Q: The target is a YCII-related domain-containing protein from Fonsecaea.

Target sequence: MATAPPQKSEWLIVVHDLPDTADRRRELLPKHGEDRKNDPAGFWVFGGALLDEPALAGKPISMTGSCMLAYAESKEEILERLERDVLVTGKVWDWEKLQVYPFWRPARPSI

Starting binder: QVLDDALDAVAAKGKFKDAEDFYRYAERIARRYGREYFGVDSDDDKKKVEIFIQQVKELALYMYIFYFN

Predicted complex (target, then binder):
């Protein structure tokens, strides 16, 4: 008798930076990116930085947080991964206000 | 807009040896597009070009993490 494989679904993650952390975010970002190489393939569907203003040519960039979409079995799996992220342990992300939502997108690869 | 054009041009190279290679290429492209768009005739133009270069470099790091790493 075969057991069913674990089910995965998408999770939307929104987190803002703690005050006055722009320099620390910049310092930790290379490590943050390097650590992502060790995450399971397909775990991170997309990611990006939140900005205080739209990214328009010739305007300085001010990043205020992050938004990610993960493909995982549970919220607990997400929280276990995020709590050890260098942006959390380095006190860039406001862990106390982390938002994690189950998420569904209508878009399909064939569309 | 010219920011999208510059980032698209960086992505179009398609392959990089490492992050340093990517970052150098992004800066080169950003300088070309920035000088063409903002001009080089006044100190104000040149300052806008340098801001644009830093803008592209900061955004390009995220492109590297997700698409070329």
């Amino acid at each position: 008798m075969a057991t069913a494989p674990p089910q995965k679904s998408e999770w939307l993650i929104v987190v803002h930076d703690l005050p006055d952390t722009a320099d620390r975010r910049r310092e930790l970002l290379p490590k943050h990116g390097e650590d992502r190489k060790n995450d399971p393939a397909g775990f991170w569907v997309f990611g990006g930085a939140l900005l205080d203003e739209p990214a328009l040519a010739g305007k300085p960039i001010s990043m205020t947080g992050s938004c990610m979409l993960a493909y995982a079995e549970s919220k607990e799996e997400i929280l276990e991964r995020l709590e050890r992220d260098v942006l959390v342990t380095g006190k860039v992300w406001d862990w106390e206000k982390l938002q994690v939502y189950p998420f569904w997108r209508p878009a399909r690869p064939s569309i | 807009q010219v920011l999208d054009d510059a980032l698209d041009a960086v992505a179009a190279k398609g392959k990089f040896k490492d992050a340093e290679d990517f970052y150098r290429y992004a800066e080169r492209i950003a300088r070309r597009y920035g000088r063409e768009y903002f001009g080089v005739d006044s100190d104000d133009d040149k300052k806008k070009v340098e801001i644009f270069i830093q803008q592209v470099k900061e955004l390009a790091l995220y492109m590297y993490i997700f698409y070329f790493n």

All structures and binding outcomes here are computed predictions, not measurements. What does Q1M/E58A/L61F do to the binder?

A: The binder's N-terminal Gln1 hydrogen-bonds to the target backbone at Ala55 and Ala57. On helix 3, Glu58 forms a salt bridge with target Arg26, and Leu61 touches target Leu29. The variant comes out behind in the prediction, with no reliable placement. Losing polar links may contribute, and the starting design remains the parent.

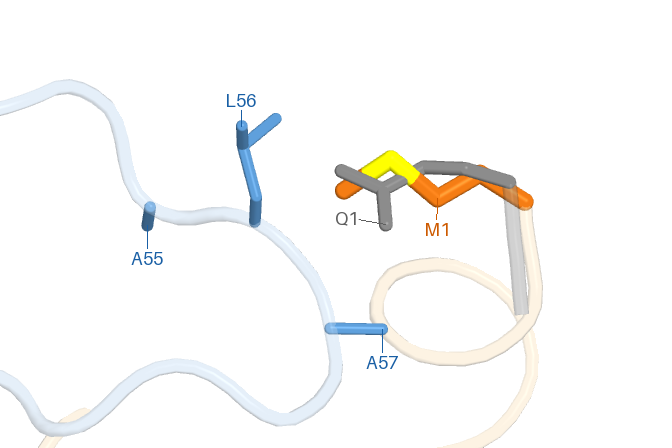
Q1M near target Ala55 and Ala57, with the old side chain gray, the new one orange and target residues blue. Dashes in these pictures mark polar contacts in a single prediction; the text follows the consensus of the predictions, so the two can differ.

Q: What about E58D/Y64W/F66Y, all on helix 3?

A: Glu58 pairs with target Arg26, Tyr64 has no lasting contact, and Phe66 rests against target Arg36 and Gly47. This set is predicted to boost binding and becomes the parent. Asp58 trades the salt bridge for contact with target Ile61, Trp64 remains unengaged, and Tyr66 adds target Phe46. Broader aromatic contact may help, though no substitution is isolated.

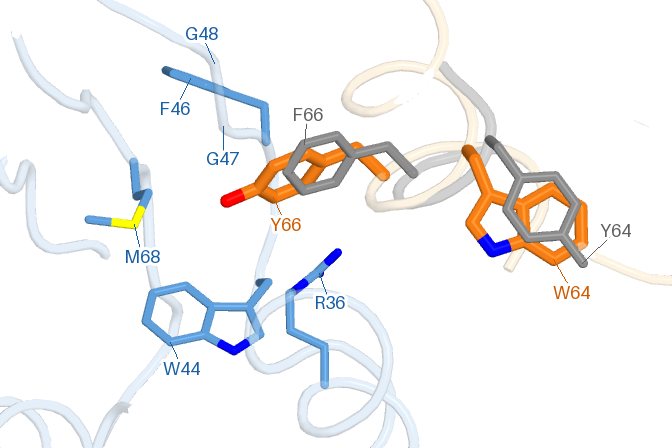
F66Y and Y64W, with target Arg36, Phe46 and Gly47.

Q: How does Q55F/Y62W/I65E fare?

A: On helix 3, Gln55 hydrogen-bonds to the target loop backbone at Leu56, Gly58 and Lys59. Tyr62 bonds to target Arg25, and Ile65 touches target Leu29, Gly33 and Arg36. The variant is computed to be strongly unfavorable and cannot be placed confidently. Phenylalanine lacks glutamine's hydrogen-bonding amide, and added bulk or charge near target Leu29 may also hurt.

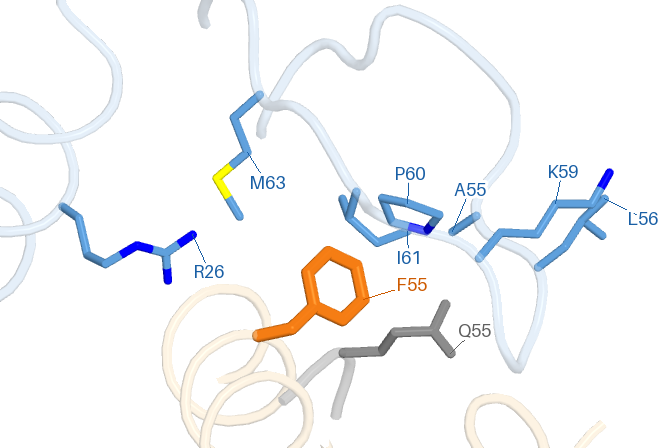
Q55F beside target Leu56, Lys59 and Ile61.

Q: And Q55N/I65M?

A: Gln55 holds the target loop, while Ile65 lies against the target helix around Gly33. The pair is predicted to be harmless but no gain, so the parent stays. Asn55 bonds to the target backbone at Lys59 and Ile61, and Met65 adds target His32. Binder Leu3 loses some loop contacts, perhaps offsetting these additions.

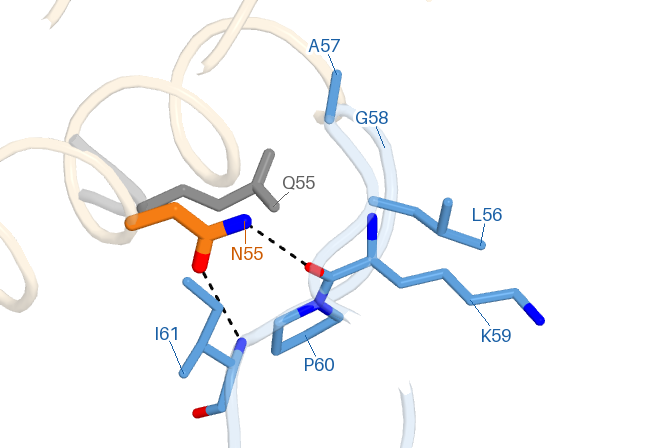
Q55N with the target loop from Leu56 to Ile61.

Q: What happens with K13R/I65M?

A: Lys13, in a binder loop, has no stable target partner, while Ile65 meets target Leu29, Gly33 and Arg36. The variant comes out ahead in the prediction and is carried forward. Met65 exchanges target Leu29 for His32, and binder Asp58 gains a salt bridge to target Arg26. Flexible methionine may suit this helix, but Arg13 could also contribute.

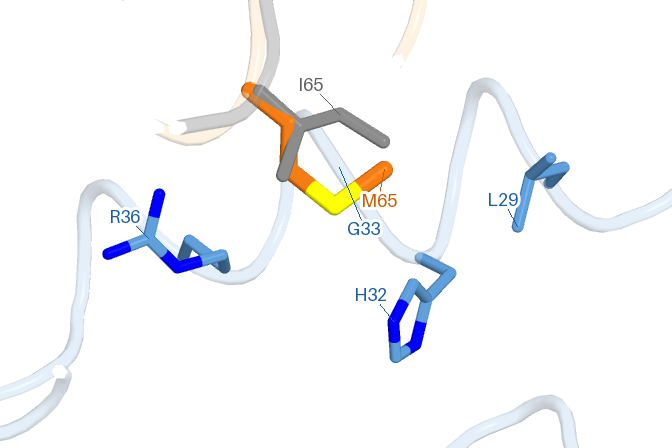
I65M beside target His32, Gly33 and Arg36.

Q: What does Q1N/D58N do?

A: Gln1 bonds to the backbone of target Ala55, and Asp58 pairs with target Arg26. The changes are predicted to diminish binding sharply, leaving no dependable bound arrangement. Neutral asparagine cannot form the salt bridge, and the shorter side chain at position 1 may lack reach.

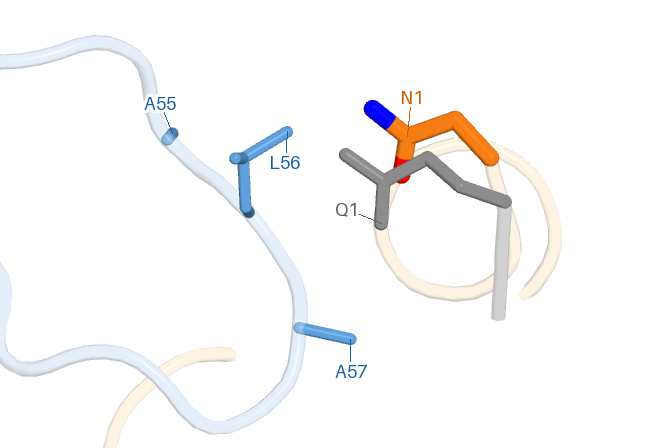
Q1N near target Ala55, Leu56 and Ala57.

Q: And Q1S/F52L?

A: Both sites face the target loop, Gln1 at Ala55 and helix 3's Phe52 at Ala57. This variant falls far behind in the prediction. Ser1 makes no lasting contact and Leu52 only grazes target Ala57, suggesting that the smaller side chains leave the loop poorly supported.

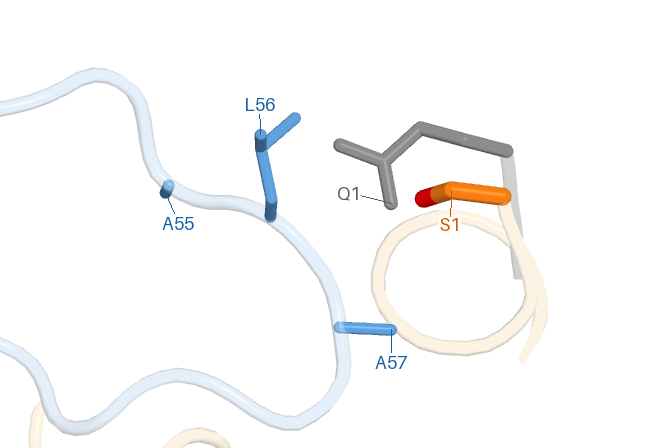
Q1S near target Ala55 and Ala57.

Q: How about V2F/L3T/Y66V?

A: On helix 1, Val2 brushes target Ala57 and Leu3 meets target Ala55. Tyr66 covers target Arg36, Phe46 and Gly47. The combination is predicted to be very harmful, and its placement is uncertain. Losing the ring at 66 or the nonpolar leucine at 3 could be responsible.

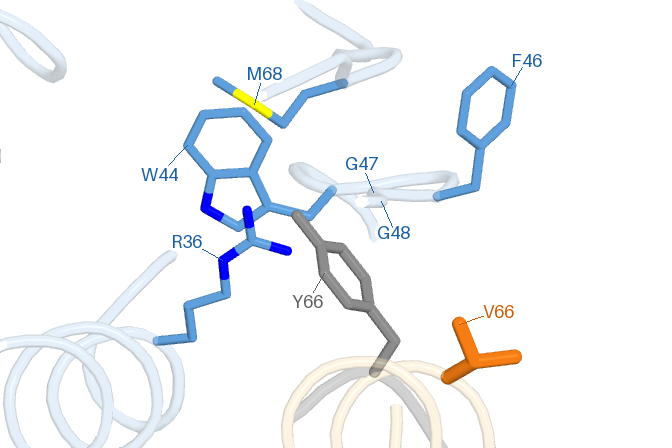
Y66V with target Arg36, Phe46 and Gly47.

Q: What does Q55N do alone?

A: Gln55 bonds to the target backbone at Leu56, Gly58 and Lys59. The substitution is computed to be favorable and joins the parent. Asn55 bonds to target Leu56, Ala57, Lys59 and Ile61, so the shorter amide may match this backbone better. Context seems to matter: the earlier Q55N/I65M variant lacks only Arg13 yet shows no gain, and Arg13 has no contact to explain that.

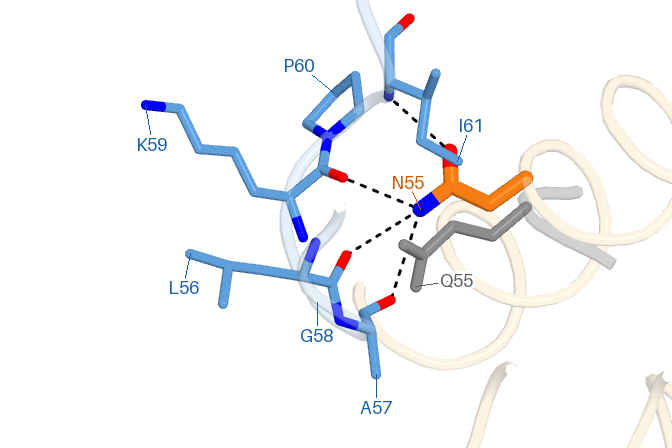
Q55N among target Leu56, Ala57, Lys59 and Ile61.

Q: What about Q1R/Y66H?

A: Gln1 bonds to target Ala55, and Tyr66 lies over target Arg36, Phe46 and Gly47. The prediction puts this pair far behind, without a trustworthy complex. Histidine may cover that patch less well, although Arg1 could equally be responsible.

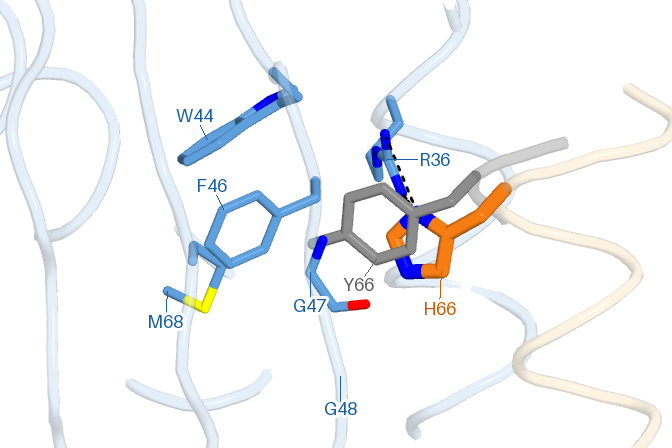
Y66H beside target Arg36, Trp44 and Phe46.

Q: And Q54M/L59V, on helix 3?

A: Gln54 skims target Arg26, and Leu59 sits against target Ile61. The result is computed to be highly unfavorable. Met54 finds no steady partner, Val59 scarcely reaches target Ile61, and binder Leu3 and Asn55 lose loop contacts. Shortening residue 59 may loosen the hold on that loop.

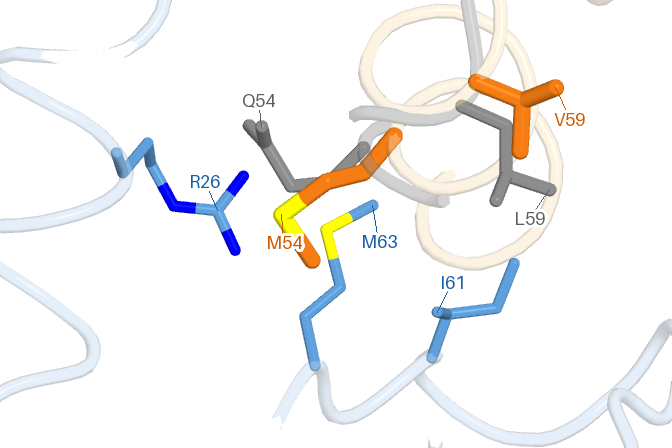
L59V and Q54M with target Arg26 and Ile61.

Q: How does Y23L/F68L turn out?

A: Neither Tyr23 on helix 2 nor Phe68 in the binder's tail contacts the target consistently. The pair is predicted to be helpful and is kept. Leu23 brushes target Pro30, Leu68 makes a backbone hydrogen bond with target Lys37, and binder Ala19 now meets target Pro30 and Glu34, while Gln1 loses its bond. Smaller side chains may let helix 2 settle closer.

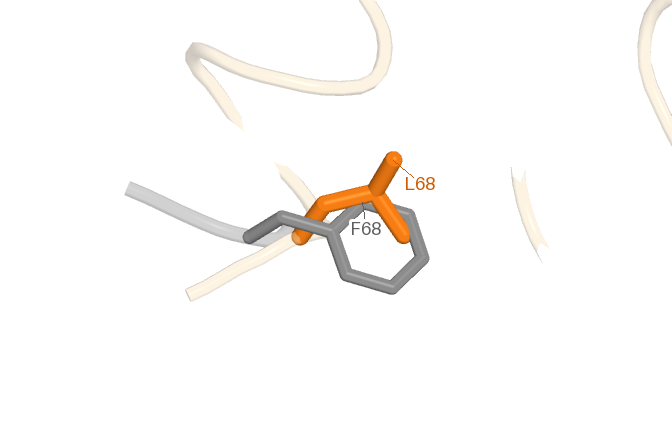
F68L, with no target residue near enough to be drawn.

Q: What about A19V/K57Q?

A: Ala19 on helix 2 touches target Pro30 and Glu34, with a backbone hydrogen bond to the latter. Lys57 on helix 3 has no regular partner. The variant is predicted to diminish binding. Gln57 stays unengaged, and Val19 loses both the Pro30 contact and the hydrogen bond, perhaps because its branched side chain crowds a close approach.

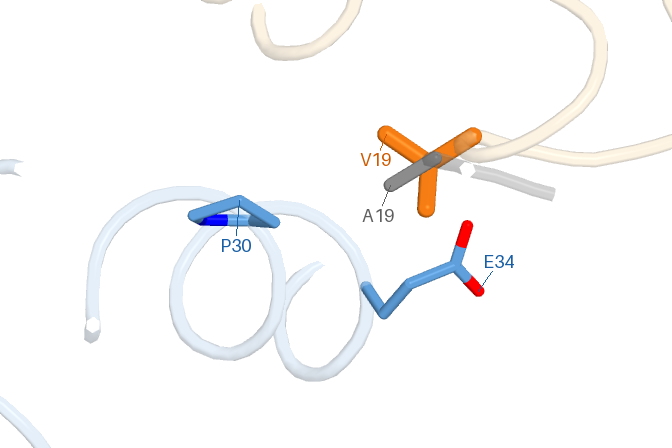
A19V beside target Pro30 and Glu34.

Q: And L23I/I51V/L61I?

A: Leu23 grazes target Pro30. On helix 3, Ile51 meets target Lys59 and Pro60, and Leu61 meets target Leu29 and Pro30. The variant comes out far behind in the prediction. All those contacts persist, so they do not explain the drop.

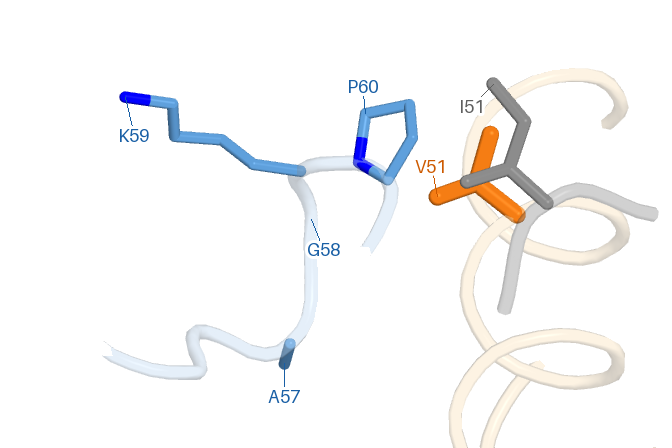
I51V near target Lys59 and Pro60.

Q: What does D18N/D43E/I53K do?

A: Asp18, in a binder loop, sits near the similarly charged target Glu34. Asp43 and Ile53 on helix 3 make no lasting target contact. The set is predicted to boost binding and becomes the parent. Asn18 touches Glu34 only lightly, while Glu43 and Lys53 stay unengaged. Relief of repulsion is plausible, but D18N is not tested alone.

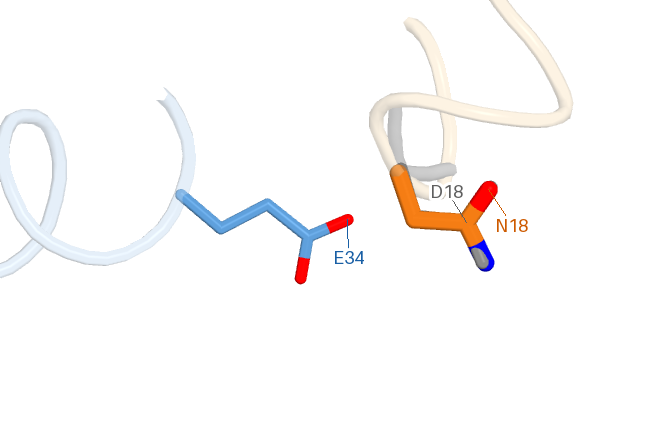
D18N beside target Glu34.

Q: How about A19L/F52Y/Y62H?

A: Ala19 meets target Pro30 and Glu34, and Phe52 touches target Ala57. Tyr62 bonds to target Arg25 amid target Leu29, Gly48, Ala49 and Met63. The variant is computed to be strongly unfavorable. Tyr52 keeps its contact, but Leu19 loses target Glu34, and His62 loses target Arg25 and Gly48. Histidine may be too short and leucine too bulky.

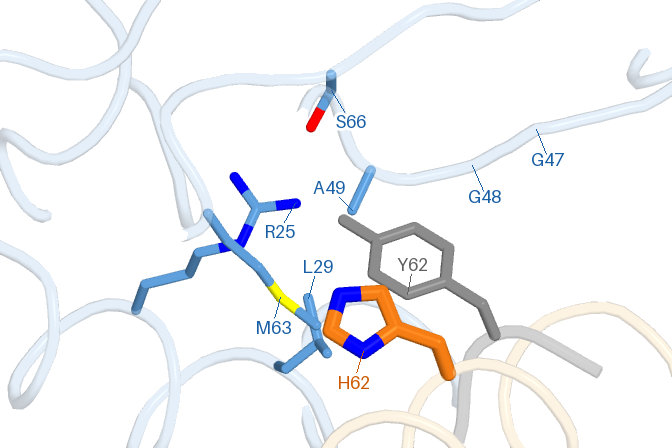
Y62H with target Arg25, Leu29, Ala49 and Met63.

Q: Which design is best overall?

A: The one carrying K13R/D18N/Y23L/D43E/I53K/Q55N/E58D/Y64W/I65M/F66Y/F68L. It comes out far ahead of the start in the prediction, with a confidently modelled interface.

Its sequence: QVLDDALDAVAARGKFKNAEDFLRYAERIARRYGREYFGVDSEDDKKKVEIFKQNVKDLALYMWMYYLN

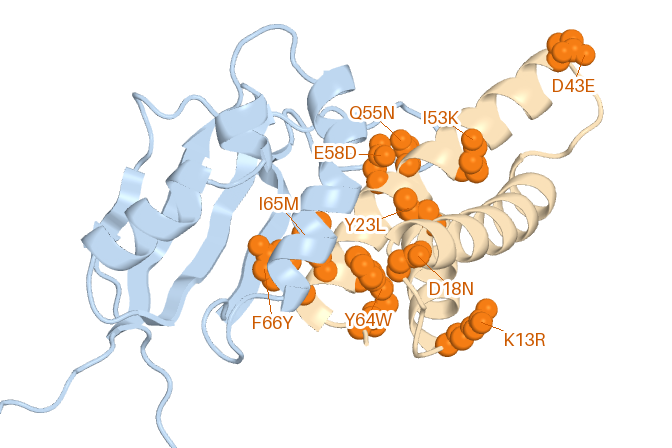
The final complex, with the target pale blue, the binder pale orange and side chains that differ from the start as orange spheres.

Q: What does this target want from a binder?

A: The predictions favor an interface carried by helix 3. A short amide at binder position 55 bonds to the target's loop backbone, supported by nonpolar Leu3, Phe38, Ile51, Phe52 and Leu59. An acid at 58 pairs with target Arg26, and Tyr62 reaches target Arg25. Binder Leu61, Trp64 and Met65 cover the target helix from Leu29 to Lys37, while Tyr66 extends to target Trp44 and Phe46. Near target Glu34, a small residue at 19 and a neutral one at 18 appear preferable.

The predictions disfavor variants that remove the amide at 55 or the charge at 58, shorten the nonpolar loop contacts, enlarge Ala19, or replace Tyr62 or Tyr66. Most of these lessons come from combined substitutions, so the preferences of individual positions remain inferences.